# A nanobody against a Sulfurovum nucleotidyl transferase domain

The surface covered by this nanobody spanned helices, strands and loops of a polymerase nucleotidyl transferase domain-containing protein from Sulfurovum sp. It combined a helical patch of aromatic and aliphatic side chains, strands with accessible backbone groups, and several charged residues.

Target sequence: MDVVSVLKKIKPQLENEGFMIDGIVGSYAYGDHTAASDVDILYHVDETFVRKHHGFATFSRIAEIKQLLAEKLHKEVDLIASRGLSETAKKYMLSRVLNV

Starting nanobody sequence: QVQLQESGGGLVQAGGSLTLSCAVSGLTFRIQALGWFRQAPGKEREFVAAILIILDYTYYTDSVKGRFTISRDNAKNTVFLQMNSLKPEDTAVYYCAALRRFGRLRGNSPGFYDYWGQGTQVTVSS

In the starting design, CDR1 and CDR2 lay against the target strands around Y43, L79 and A81. Residues from all three CDRs and the framework gathered around target F56 and F59, while binder arginines paired with target D38, D40 and D78. Numbering is sequential along each chain and follows no antibody scheme.

All structures and outcomes described here were computed, and none was measured in an experiment. Each mutant carried one substitution in the running best, which at first was the starting design.

## 1. I54P in CDR2

Binder I54 rested against H44 and A81 in the target strands. I54P was predicted to weaken binding severely. The mutant had no reliable docked structure, so its contacts could not be read. Proline removes a backbone NH and restricts the chain, which may have distorted this part of CDR2. The substitution was dropped.

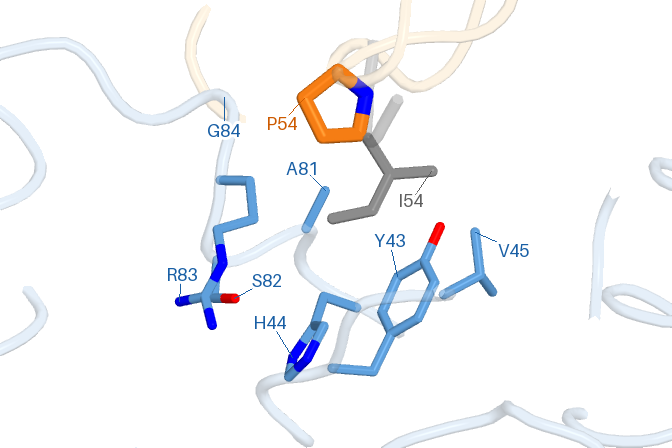
I54P near target H44, A81 and R83, with the old side chain in gray, the new one in orange and target residues in blue. Dashes in these pictures mark polar contacts in a single prediction; the discussion ignores those that don't recur across predictions.

## 2. R100K in CDR3

Binder R100 formed a salt bridge with target D78. Once R100K was made, the predicted interaction was undermined. The lysine kept the positive charge but made no lasting contact with the target. Arginine reaches farther and can offer a carboxylate two hydrogen bonds at once, so geometry probably mattered as well as charge. R100 stayed.

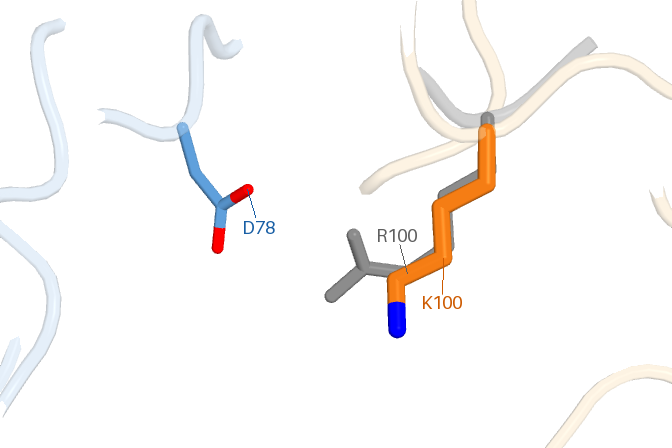
R100K beside target D78.

## 3. R101F in CDR3

Binder R101 paired with target D38, although it also lay near the like charge of target K66. The R101F mutant was expected to bind far less avidly than the running best. No dependable complex emerged. Any relief from repulsion was presumably outweighed by losing the salt bridge and placing a nonpolar ring beside acidic residues. The arginine was retained.

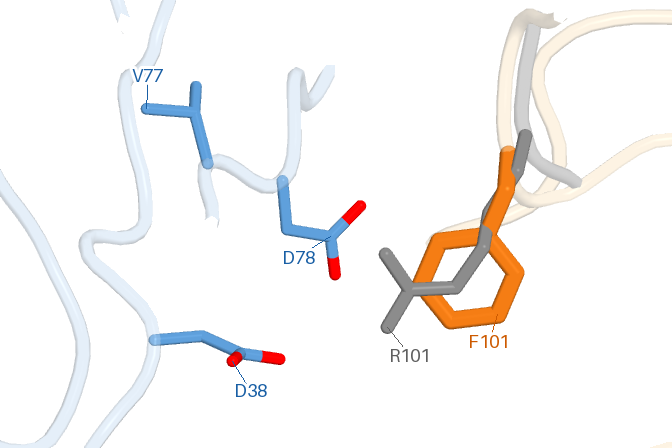
R101F with target D38, V77 and D78.

## 4. Q32D in CDR1

Binder Q32 hydrogen-bonded to target Y43 and to the backbone of target L79. Here Q32D sharply lowered predicted binding. The mutant could not be placed on the target with confidence. An amide both donates and accepts hydrogen bonds, whereas a carboxylate only accepts them and is costly to remove from water, and either difference could have been responsible. The substitution was set aside.

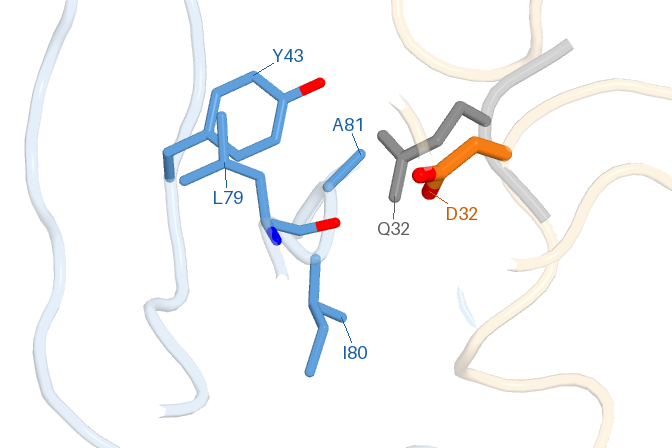
Q32D with target Y43, L79, I80 and A81.

## 5. I54L in CDR2

The isoleucine at binder position 54, which touched target H44 and A81, was exchanged for its isomer. I54L left the nanobody a much weaker binder in the model. Yet the leucine reached target Y43, V45 and R83 as well as both original partners, and binder R101 no longer sat close to target K66. These contacts did not explain the loss, and I54 remained in the running best.

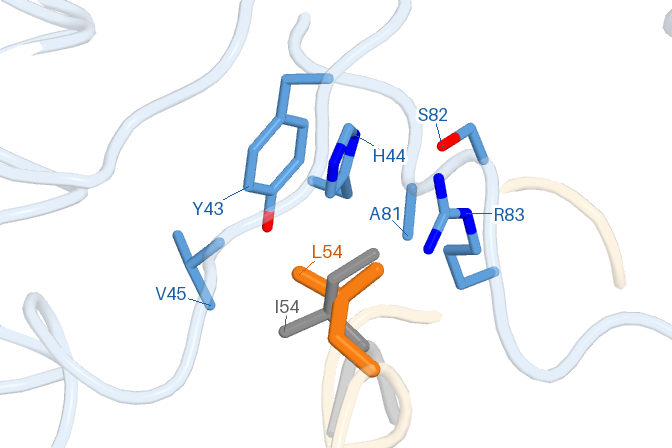
I54L among target Y43, H44, V45, A81 and R83.

## 6. Y57M in CDR2

Binder Y57 leaned on V50 in a target helix. Swapped into the running best, Y57M did not appreciably alter predicted binding. Methionine touched the same valine, suggesting that this modest nonpolar contact did not require an aromatic ring. With no clear gain, the tyrosine was kept.

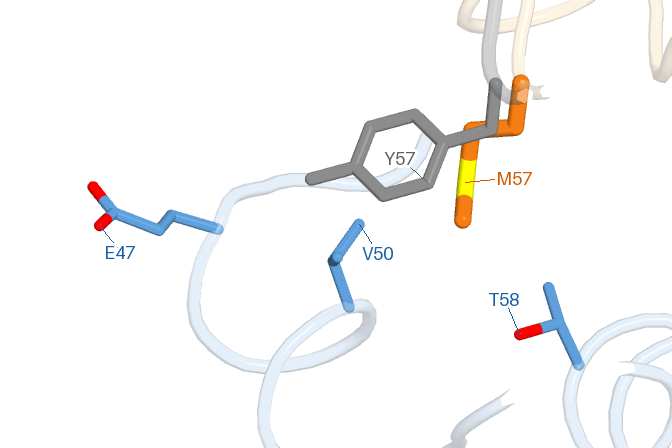
Y57M near target E47, V50 and T58.

## 7. F29I in CDR1

Binder F29 lay against target A89, Y92 and M93. F29I left computed binding essentially unchanged. The isoleucine kept target A89 and M93 and traded Y92 for L85. One set of hydrophobic contacts apparently served about as well as the other, and the substitution was not carried forward.

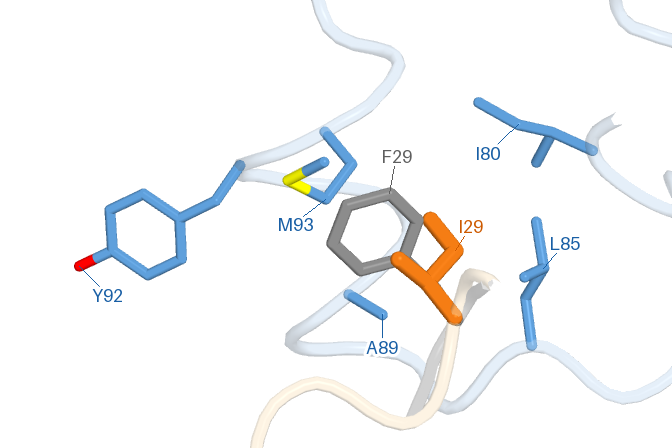
F29I with target L85, A89, Y92 and M93.

## 8. G107N in CDR3

Binder G107 only grazed target F56 and F59. With G107N in place, the modelled interaction was weakened. The asparagine settled against target F59 and binder R106 gained a contact with target F56, but binder F47 and Y59 both lost their hold on that ring. Making room for a side chain may have displaced better aromatic packing nearby. The glycine stayed.

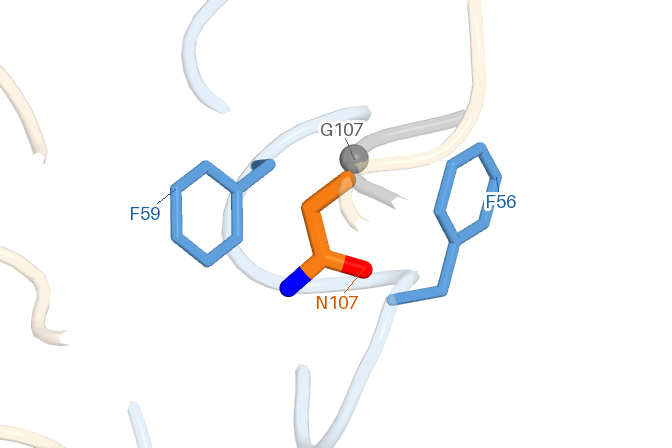
G107N beside target F56 and F59.

## 9. F102L in CDR3

Binder F102 nestled against target F59, I62 and A63, and its backbone hydrogen-bonded to target K66. The F102L mutant was predicted to bind much less avidly than the running best. It yielded no trustworthy bound arrangement. Leucine is also hydrophobic, but probably could not cover this helical patch as the larger, flat ring did. F102 was retained.

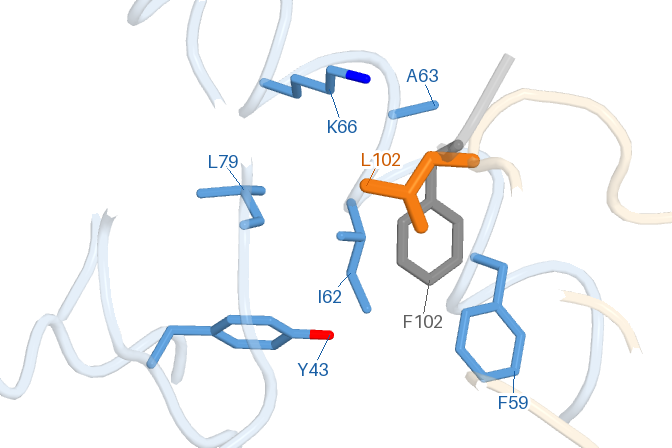
F102L with target F59, I62, A63 and K66.

## 10. Q32N in CDR1

The amide of binder Q32, bonded to target Y43 and the L79 backbone, was shortened by one methylene group. Here Q32N raised predicted binding. Asparagine preserved both hydrogen bonds. Elsewhere, binder Y57 gained packing and a backbone hydrogen bond at target G55, binder R101 moved away from target K66, and binder Y59 lost contact with target F59.

The shorter amide may have made the same bonds with less flexibility to surrender. Since aspartate is nearly the same size and had fared poorly, the neutral amide appeared to be important. This mutant became the running best.

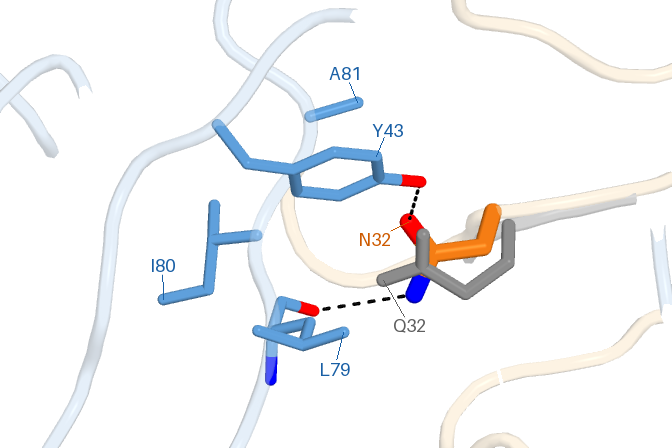
Q32N with target Y43, L79, I80 and A81.

## 11. N32W in CDR1

Binder N32 now supplied the hydrogen bonds to target Y43 and the L79 backbone. N32W left the nanobody a far weaker binder by prediction. No credible complex was obtained. The bulky indole probably could neither fit the space occupied by a small amide nor reproduce its paired bonds. N32 stayed.

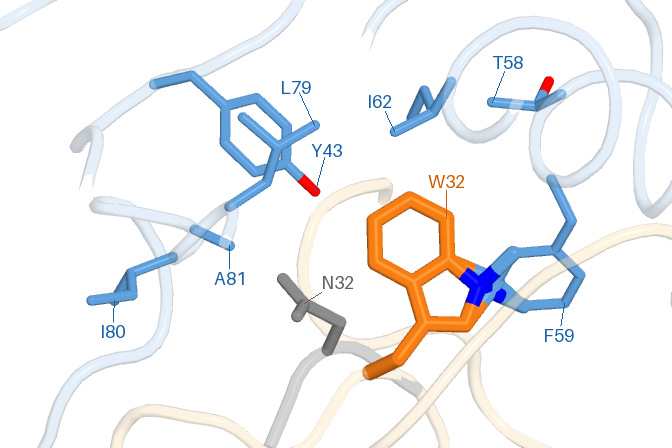
N32W near target Y43, F59, I62 and L79.

## 12. N32P in CDR1

The same binder asparagine, linked to target Y43 and L79, was replaced with proline. Introduced into the running best, N32P severely impaired computed binding. Its placement on the target was too uncertain to interpret. Proline has no side-chain donor or acceptor and may also have bent CDR1, so the asparagine was again retained.

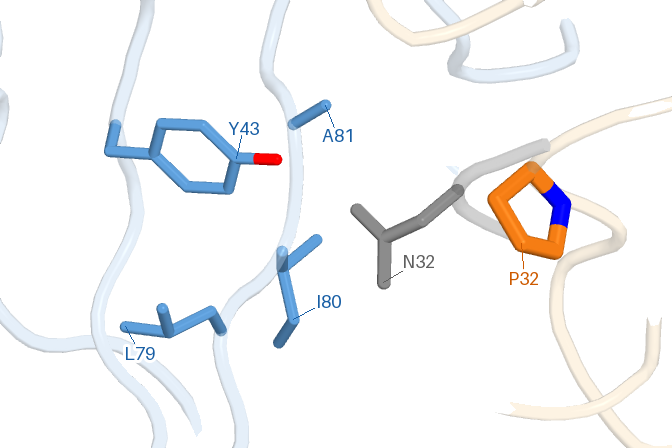
N32P with target Y43, L79, I80 and A81.

## 13. Y59F in CDR2

Binder Y59 lay over target G55 and F56. Y59F was predicted to strengthen binding. The phenylalanine kept both contacts and also reached the target's own F59, while binder I54 lost a contact with target V45. The tyrosine hydroxyl had shown no hydrogen bond to the target, and removing it likely let the ring sit more comfortably on this nonpolar surface. The design carrying Q32N and Y59F became the running best.

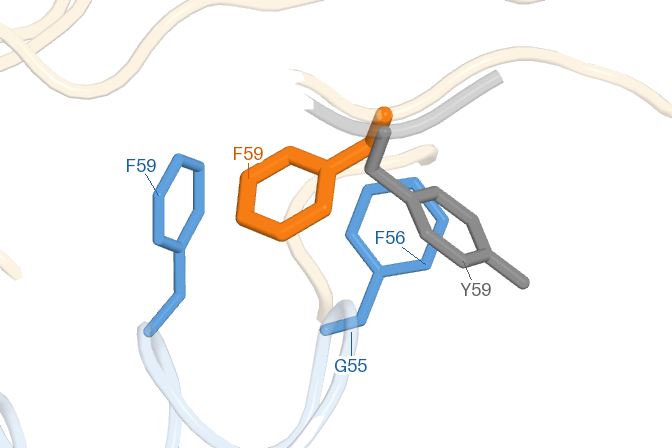
Binder Y59F against target G55, F56 and F59.

## 14. Y57T in CDR2

By this stage binder Y57 touched target V50 and G55 and hydrogen-bonded to the G55 backbone. Once Y57T was made, the predicted interaction stayed about as strong as in the running best. Threonine made no persistent target contact. However, binder L52 traded target I62 for T58, binder I54 regained target V45, and binder R100 formed a salt bridge with target D38. Either these adjustments compensated or position 57 contributed little, as the methionine mutant also allowed. Y57 was kept.

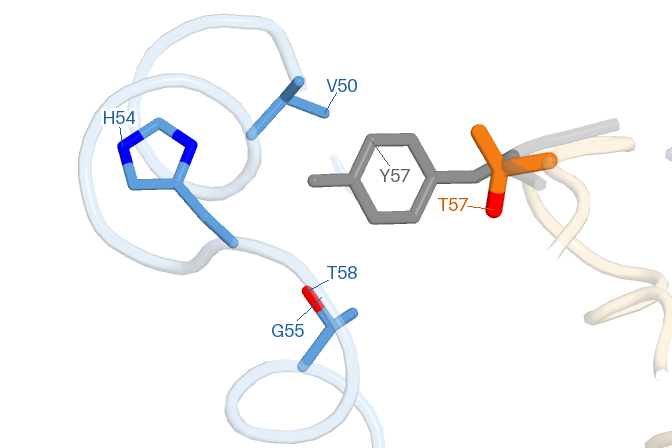
Y57T near target V50, H54, G55 and T58.

## 15. L52D in CDR2

Binder L52 sat against target F59 and I62. The L52D mutant was expected to bind far less avidly than the running best. It had no well-defined position on the target. A carboxylate pressed against these nonpolar side chains would give up water without gaining a partner, which probably accounted for the loss. The substitution was discarded.

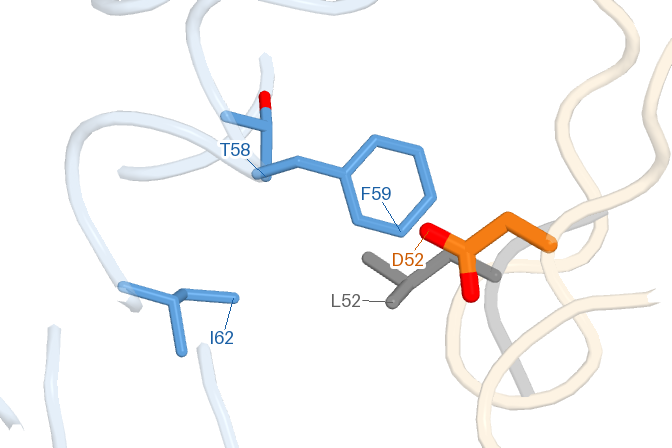
L52D with target T58, F59 and I62.

## 16. L52I in CDR2

Binder L52, in contact with target F59 and I62, was next replaced with isoleucine. Here L52I greatly lowered modelled binding. The new side chain touched target T58 and F59 but missed I62. Binder Y57 also lost target V50 and its hydrogen bond to the G55 backbone, although binder I54 picked up target V45.

Branching nearer the backbone may have shifted the loop. The lost contacts alone were an incomplete explanation, since Y57T had shed them with little predicted effect. L52 stayed.

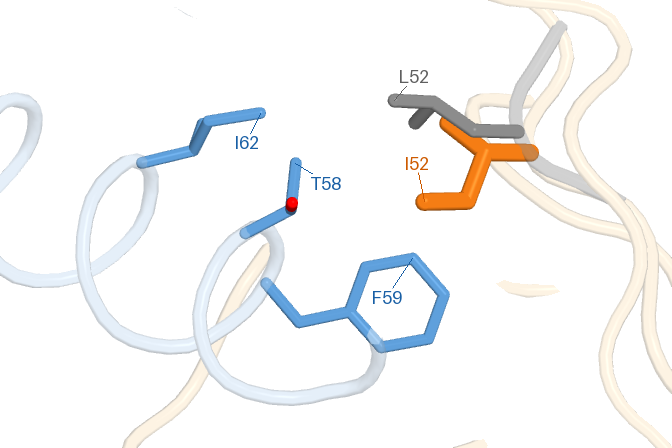
L52I with target T58, F59 and I62.

## 17. R106F in CDR3

Binder R106 made only glancing contact with target F56. R106F left the nanobody a weaker binder in the calculations. The new ring did not pair with F56 and merely brushed target S60. Binder L52 lost target I62, and binder Y57 lost its hydrogen bond to the target G55 backbone. The substitution seemed to unsettle existing contacts without adding useful packing, and it was not adopted.

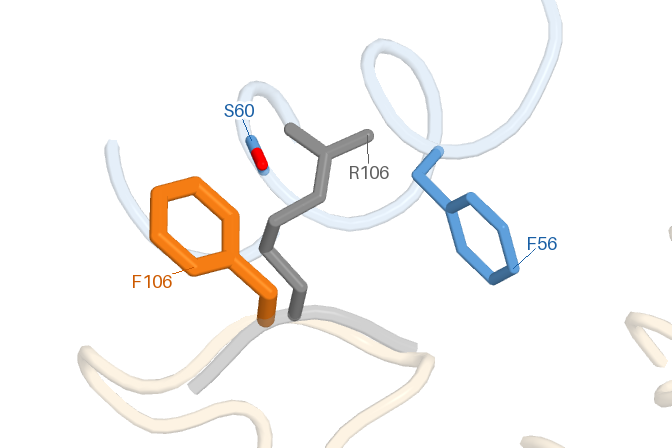
R106F near target F56 and S60.

## 18. I54E in CDR2

In the running best, binder I54 touched target Y43, H44, A81, S82 and R83. Swapped into that design, I54E boosted predicted binding. Glutamate lay against target Y43, H44, V45, A81 and R83, hydrogen-bonded to the backbones of V45, S82 and R83, and formed a salt bridge with R83. Binder I53 gained target A81, and binder L55 gained target D46 and E47. Target G84 lost its contact with binder I53 and its backbone hydrogen bonds to binder R72 and N74.

The site evidently offered polar partners that isoleucine, leucine and proline side chains could not use. Backbone NH groups and a neighboring arginine probably repaid the cost of taking the carboxylate out of water. This mutant became the running best.

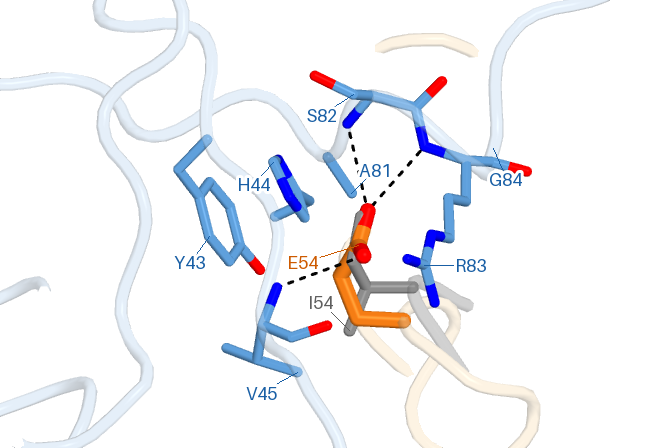
I54E among target Y43, H44, V45, A81, S82 and R83.

## What the target asked of a binder

The best design overall combined Q32N, Y59F and I54E. It had a confidently modelled interface and was predicted to bind far better than the starting nanobody.

Final nanobody sequence: QVQLQESGGGLVQAGGSLTLSCAVSGLTFRINALGWFRQAPGKEREFVAAILIELDYTFYTDSVKGRFTISRDNAKNTVFLQMNSLKPEDTAVYYCAALRRFGRLRGNSPGFYDYWGQGTQVTVSS

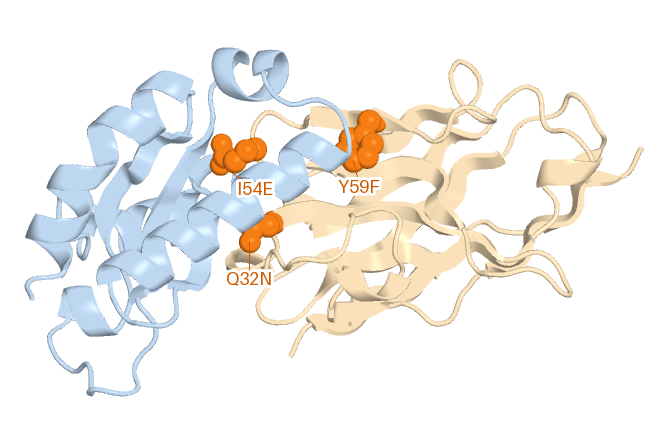
The final complex, with the target in pale blue, the binder in pale orange and the side chains that differ from the start as orange spheres.

On the helical patch formed by target F56, F59, I62 and A63, the predictions favored closely fitted nonpolar side chains: leucine at binder position 52 and phenylalanine at 59 and 102. Along the strands, they favored matched polar groups. A short, neutral amide at binder position 32 suited target Y43 and the L79 backbone, while glutamate at 54 suited target R83 and the surrounding backbone. Target D38 and D78 were best served by the arginines at binder positions 100 and 101. Binder R30 also bridged target D40 and D78, but was never varied.

Binder positions 29 and 57 tolerated the substitutions tried. The predictions disfavored proline at 32 or 54, tryptophan at 32, aspartate at 32 or 52, phenylalanine at 101 or 106, and asparagine in place of G107. They also cautioned against assuming that similar side chains were interchangeable, since I54L, L52I, F102L and R100K all reduced computed binding.